# Shaping a Minibinder for a PIN-Family Toxin

The target is a putative toxin-antitoxin system toxin component, PIN family, from Acidobacteriota.

Target sequence: MNKILRVIFDTNVLVAAARSRRGASYQLISFVPSSKFKLIVSLPLYFEYLDVLMRPDVRPKNLSDIEIVDVVNEIVSSAYYHDIYFLWRPWLKDRKDDMLLELAIASQADYVVTFNLKDFKEIDSFGTEAVVPSDFLKLVRNL

Starting binder: NISREEYMRRLFIMTKALAGQLKAGGKTNDEVMEIVLRMQPYLGVTEEEMVAIIERALKELEEEQ

The two are predicted to dock like this:
């Protein structure tokens, strides 16, 4: 009860929340700021949140680019903002997962919330657990 | 696919948002330039282009103060 979980949201969690108000991702985003967990972000991850949500096929309905900035800023407003000197190479599939892994290790995150568990198979050797949004939501509700 | 012009417009908006976060965290304009310029190799722009984008972002943030 006294520990606040340190948690990284993969960008695909924000995408899922933008696509549906009925799922665990939307509920998790709605809990921020939370007394149970604290988001961890980095400079490359923040930039990726903006880039992905501004894409036409992802963009929340009727939001301008500036409104998307406002939404992302609200989500990260209480986040623990980790050091921005991580390497970033967004053109590689493995680089995106490497960015999240590097952040998890450097920040000593408890969880990475993601739909893409298979790309994080070895993260538990660094003390971090990869979980899907629905499982993380259950975990948070049982604290 | 988006045009180069649209990409550069989005890149400016995103760069300004990032610079704003760093300024809110207490970074000086010089620190913002140094930090954000490190991303240049990954953004498909020249160093000269990135410097210009960051300078414009910082100027607009100052005008909004």
């Amino acid at each position: 009860m006294n520990k606040i979980l340190r948690v990284i949201f993969d960008t695909n969690v924000l995408v899922a929340a933008a696509r549906s108000r009925r799922g665990a991702s939307y509920q998790l985003i709605s809990f921020v700021p939370s007394s149970k967990f604290k988001l961890i972000v980095s400079l490359p991850l923040y930039f990726e949140y903006l880039d992905v949500l501004m894409r036409p096929d992802v963009r929340p309905k009727n939001l301008s680019d500036i409104e998307i900035v406002d939404v992302v800023n609200e989500i990260v407003s209480s986040a623990y903002y980790h050091d921005i000197y991580f390497l970033w190479r967004p053109w590689l599939k493995d680089r995106k997962d490497d960015m999240l892994l590097e952040l998890a290790i450097a920040s000593q995150a408890d969880y990475v919330v993601t739909f893409n568990l298979k790309d994080f198979k070895e993260i538990d050797s660094f003390g971090t657990e990869a979980v899907v949004p629905s499982d993380f939501l259950k975990l948070v509700r049982n604290l | 696919n988006i045009s180069r012009e649209e990409y550069m417009r989005r890149l400016f908006i995103m760069t300004k948002a990032l610079a704003g976060q760093l300024k809110a965290g207490g970074k000086t304009n010089d620190e913002v330039m140094e930090i954000v310029l490190r991303m240049q190799p990954y953004l498909g722009v020249t160093e000269e282009e990135m410097v210009a984008i960051i300078e414009r972002a910082l100027k607009e943030l100052e005008e909004e103060q």

All structures and outcomes here are computed predictions, and none has been confirmed by experiment.

## Round 1

Binder L11 rests on target F47, L18 on target L43, Y46 and F47, and R38 on target Y85. Do L11A, L18F and R38K together gain or lose affinity?

Prediction: They lose heavily, so the starting binder remains the working design. No reliable pose emerges, and we cannot single out one change.

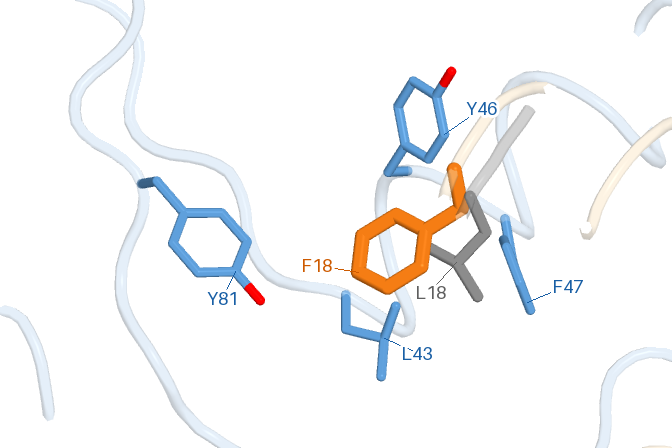
L18F beside target L43, Y46 and F47, with the old side chain gray, the new one orange and target residues blue. In every panel, a dashed line is a polar contact in that particular model; a bond that most other predictions lack is treated as absent in the text.

## Round 2

Binder L18, on helix 1, lies against target L43, Y46 and F47. Should L18R go into affinity maturation?

Prediction: No; it seems to undermine binding severely. The binder cannot be placed with confidence, probably because burying a charge in this hydrophobic patch is costly.

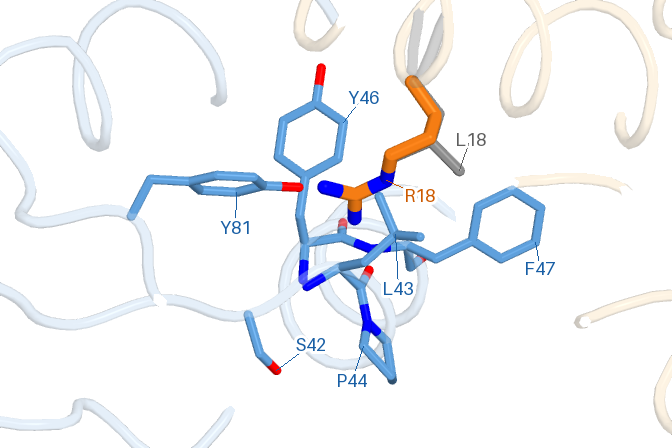
L18R overlaid on the earlier pose, near target L43, Y46 and F47.

## Round 3

On binder helix 1, R10 forms a salt bridge with target D51, A17 meets target Y46 and V69, and L22 grazes target L43. Are R10Q, A17L and L22F tolerated together?

Prediction: No, much affinity is lost. The pose becomes uncertain. Either the missing charge or crowding by larger side chains could be responsible.

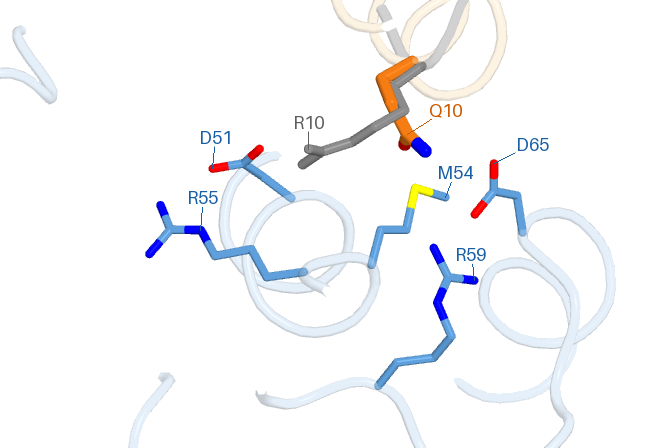
R10Q overlaid on the earlier pose, near target D51, M54 and R55.

## Round 4

Binder L22 only brushes target L43. Does L22A favour or disfavour binding?

Prediction: It disfavours binding. No dependable pose remains, which so light a contact does not readily explain.

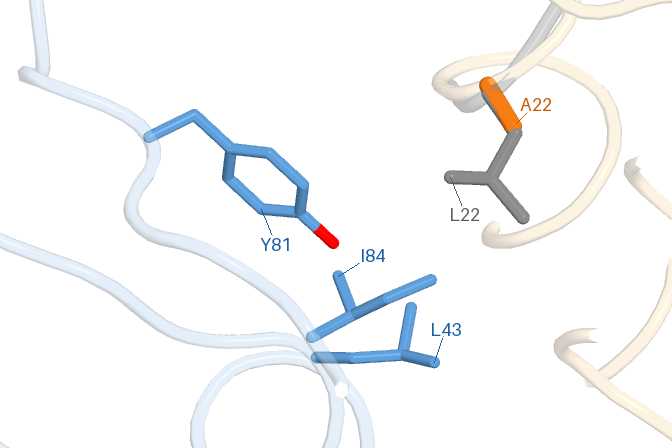
L22A overlaid on the earlier pose, near target L43, Y81 and I84.

## Round 5

Binder M14 nestles among target F47, L50, D51 and M54, while on helix 2, R38 touches target Y85 and M39 target F47. Do M14F, R38Y and M39Y raise or lower affinity?

Prediction: They lower it sharply. Placement is unresolved. Three rigid rings may fit poorly where flexible chains lay, though their effects cannot be separated.

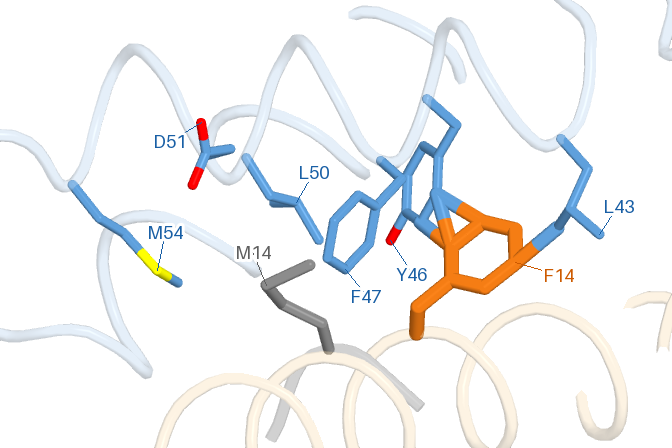
M14F among target F47, L50, D51 and M54.

## Round 6

Stay with binder M14 and its target neighbours F47, L50, D51 and M54. Should we adopt M14L?

Prediction: No; binding looks far weaker. There is no trustworthy pose. Leucine is also hydrophobic, so this site may need methionine's longer, unbranched shape.

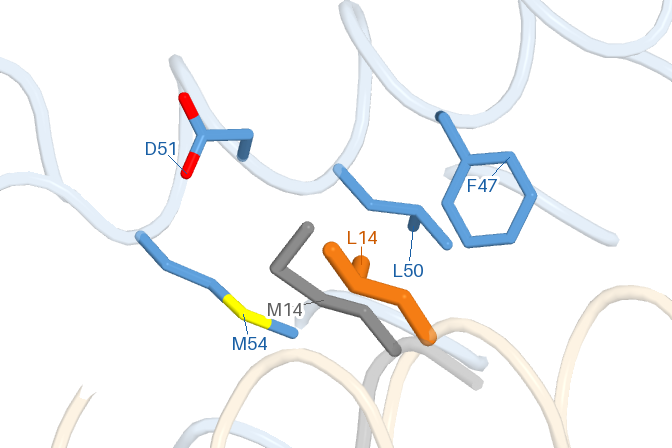
M14L beside target F47, L50 and M54.

## Round 7

Binder R9 and R10 form salt bridges with target D65 and D51 respectively, and L11 touches target F47. Can helix 1 take R9Q, R10Q and L11M without losing affinity?

Prediction: No, affinity falls. The pose is uncertain. Weaker attraction to the target's aspartates is plausible, but L11M may contribute.

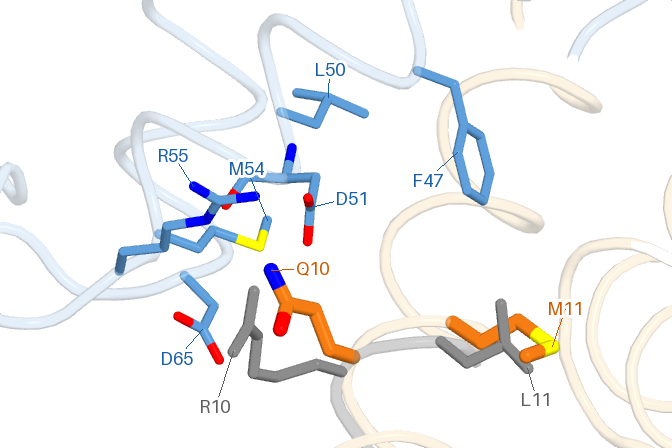
R10Q and L11M overlaid on the earlier pose, near target F47, D51 and D65.

## Round 8

Return to binder L18, against target L43, Y46 and F47. Does L18N help or hinder binding?

Prediction: It hinders binding, and the working design is still the starting sequence. No convincing pose appears. Like arginine, polar asparagine probably suits this oily surface poorly.

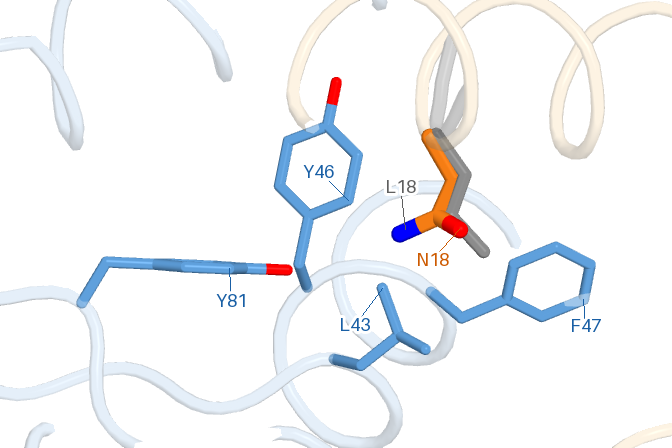
L18N overlaid on the earlier pose, near target L43, Y46 and F47.

## Round 9

Binder I35, on helix 2, leans on target Y85. Does I35M gain or lose affinity?

Prediction: It gains a great deal and enters the working design. M35 reaches target L43, while the binder's own L43 now meets target F47. An unbranched chain may let helix 2 settle more snugly.

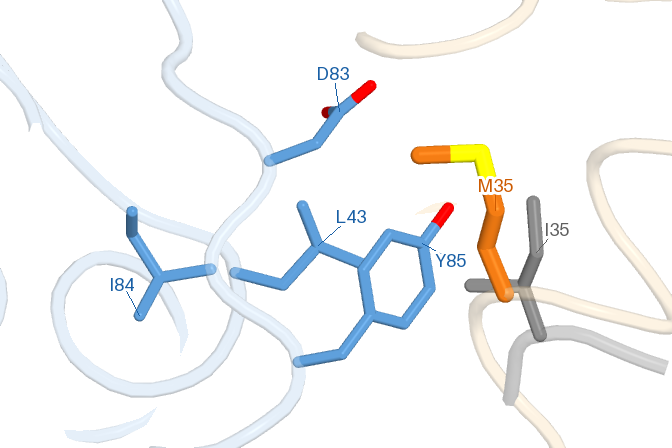
I35M with target L43, D83 and Y85.

## Round 10

Binder L18 still contacts target L43, Y46 and F47. Should L18W be carried forward?

Prediction: No; it seems to damage binding badly. The binder has no reliable placement, perhaps because tryptophan is too bulky for these surroundings.

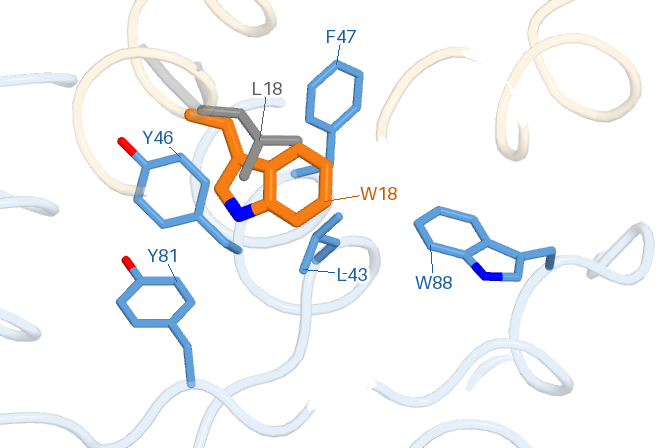
L18W overlaid on the earlier pose, near target L43, Y46, F47 and Y81.

## Round 11

Binder A17 touches target Y46 and V69, and L18 target L43, Y46 and F47. Binder Q21 lies against target Y46, N73 and Y81, hydrogen-bonding to the last two. Are A17G, L18W and Q21L tolerated together?

Prediction: Yes, and affinity even improves, so all three join the working design. The backbones of G17 and W18 hydrogen-bond to target N73 and Y46 respectively. W18 spreads across target V41, S42, L43, Y46 and Y81, and L21 covers target Y46, N73, V76 and Y81. Binder M14 lets go of target D51 and M54, and L22 of target L43.

Since L18W alone fares badly, its neighbours evidently matter. Glycine may allow a closer approach, or leucine may give the ring a more hydrophobic setting.

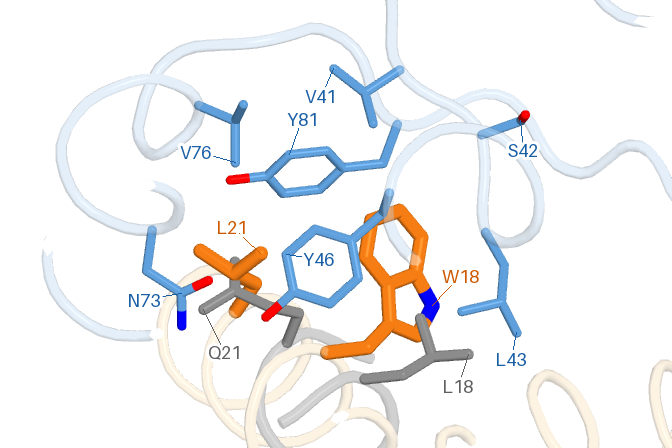
L18W and Q21L among target V41, L43, Y46, N73, V76 and Y81.

## Round 12

Binder A24, on helix 1, has no persistent target contact. Does A24E favour or disfavour binding?

Prediction: It strongly disfavours binding. E24 finds no steady partner either, but the pose shifts. Binder M39 gains target F47, while L21 loses target V76 and R38 its salt bridge to target D83. Direct contacts do not explain the shift.

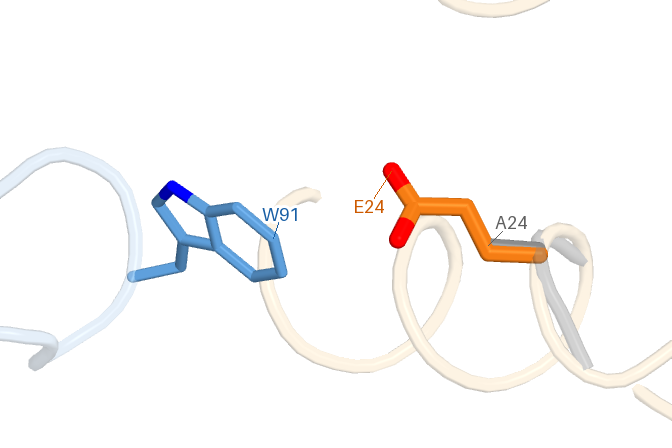
A24E near target W91, with the old binder overlaid on the new pose.

## Round 13

Binder Y42, on helix 2, rests on target Y85 and hydrogen-bonds to its backbone. Does affinity rise or fall with Y42Q?

Prediction: It rises, and the working design takes the change. Q42 merely grazes target F86, but binder I13 gains target I66 and M14 regains target M54. Removing the ring may let helix 1 seat better.

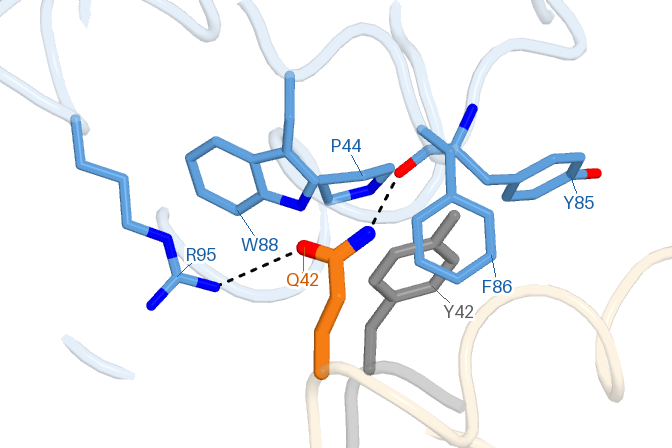
Y42Q near target Y85, F86 and W88.

## Round 14

Binder V36, on helix 2, touches target L43. Does V36A belong in affinity maturation?

Prediction: No; binding appears much weaker. A36 loses that contact, binder W18 loses target V41 and S42, and L21 loses target Y81. Valine's bulk seems to brace the wider hydrophobic cluster.

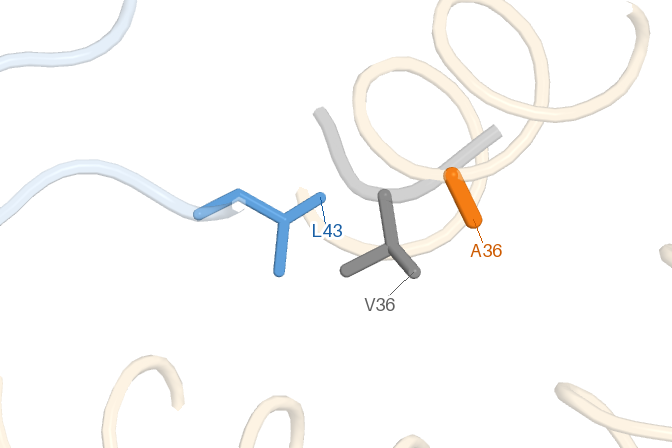
V36A beside target L43.

## Round 15

Binder I13, on helix 1, sits against target I66. Is I13R tolerated?

Prediction: No, affinity drops steeply. No credible pose survives. Although target D65 is nearby, a long charged chain probably cannot replace the hydrophobic contact.

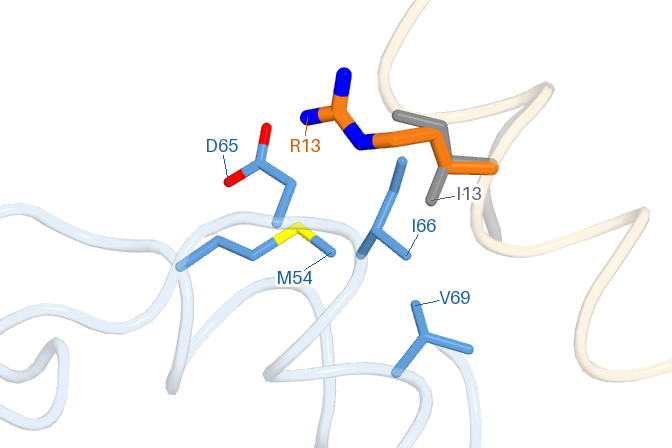
I13R overlaid on the earlier pose, near target D65, I66 and V69.

## Round 16

Binder R9 forms a salt bridge with target D65. Does R9L help or hinder binding?

Prediction: It does neither appreciably, and the working design keeps R9. L9 has no steady contact, but binder E6 no longer sits near the like-charged target D65. Lost attraction and relieved repulsion may cancel.

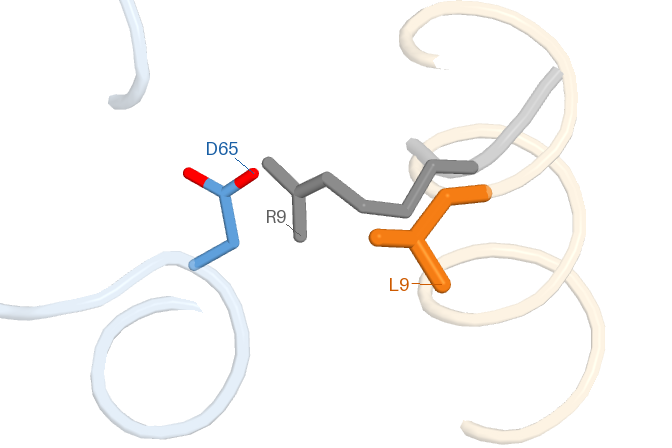
R9L near target D65.

## Round 17

Binder R10 now lies on target M54 and pairs with target D65, close to the target's positive R59. Does R10L gain or lose affinity?

Prediction: It loses a great deal. The binder adopts a different pose, with L10 against target L43 and P44. Arginine's salt bridge probably helps orient helix 1.

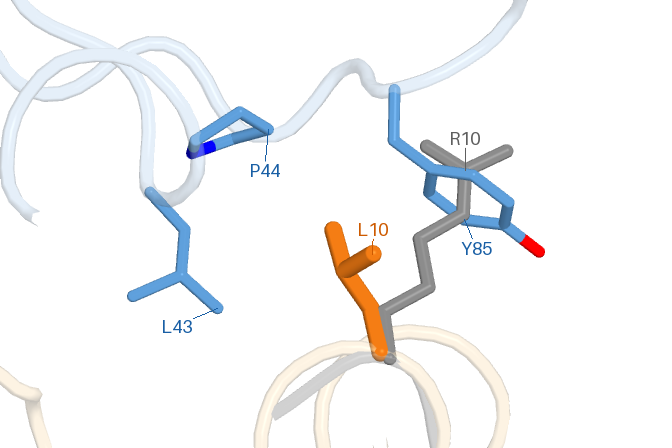
R10L near target L43 and P44, with the old binder overlaid on the new pose.

## Round 18

Binder L21 contacts target Y46, N73, V76 and Y81. Should we take L21Y forward?

Prediction: No; it seems to weaken binding greatly. Y21 touches target V41, V76 and Y81 and hydrogen-bonds to the backbone of target A79. Binder G17 gains a backbone hydrogen bond to target Y46, and M35 reaches target Y81. However, binder I13, M14 and V36 lose target I66, M54 and L43 respectively, suggesting that the ring levers other anchors away.

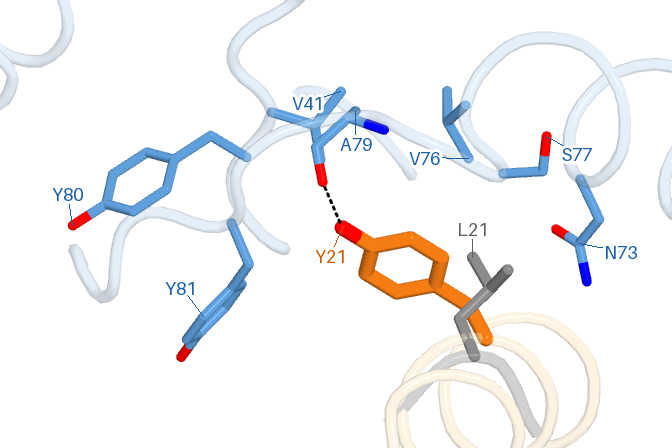
L21Y among target V41, V76, A79 and Y81.

## What does this target want?

The best design carries A17G, L18W, Q21L, I35M and Y42Q. It is predicted to bind far better than the start, with a confidently modelled interface.

Final binder: NISREEYMRRLFIMTKGWAGLLKAGGKTNDEVMEMVLRMQPQLGVTEEEMVAIIERALKELEEEQ

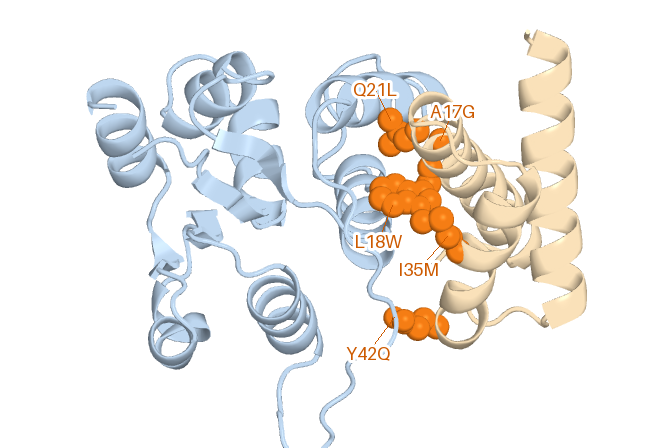
The final complex, with the target pale blue, the binder pale orange and side chains that differ from the start as orange spheres.

The predictions favour a closely fitted hydrophobic face. On binder helix 1, that means G17, W18 and L21 as a set around target Y46, N73 and Y81, flexible M14 against target F47, L50 and M54, and nonpolar I13 against target I66. Positive R10 pairs with target D65, whereas binder R9 appears replaceable.

On binder helix 2, they favour M35, which ends up beside target D83 and Y85, V36 against target L43, and glutamine over tyrosine at position 42. Binder R38 pairs with target D83, and M39 covers target L43 and P44, though neither is tested alone.

They argue against polar residues at binder position 18, tryptophan there without its accompanying changes, arginine at 13, leucine at 10 or 14, tyrosine at 21, glutamate at 24, and trimming 22 or 36 to alanine.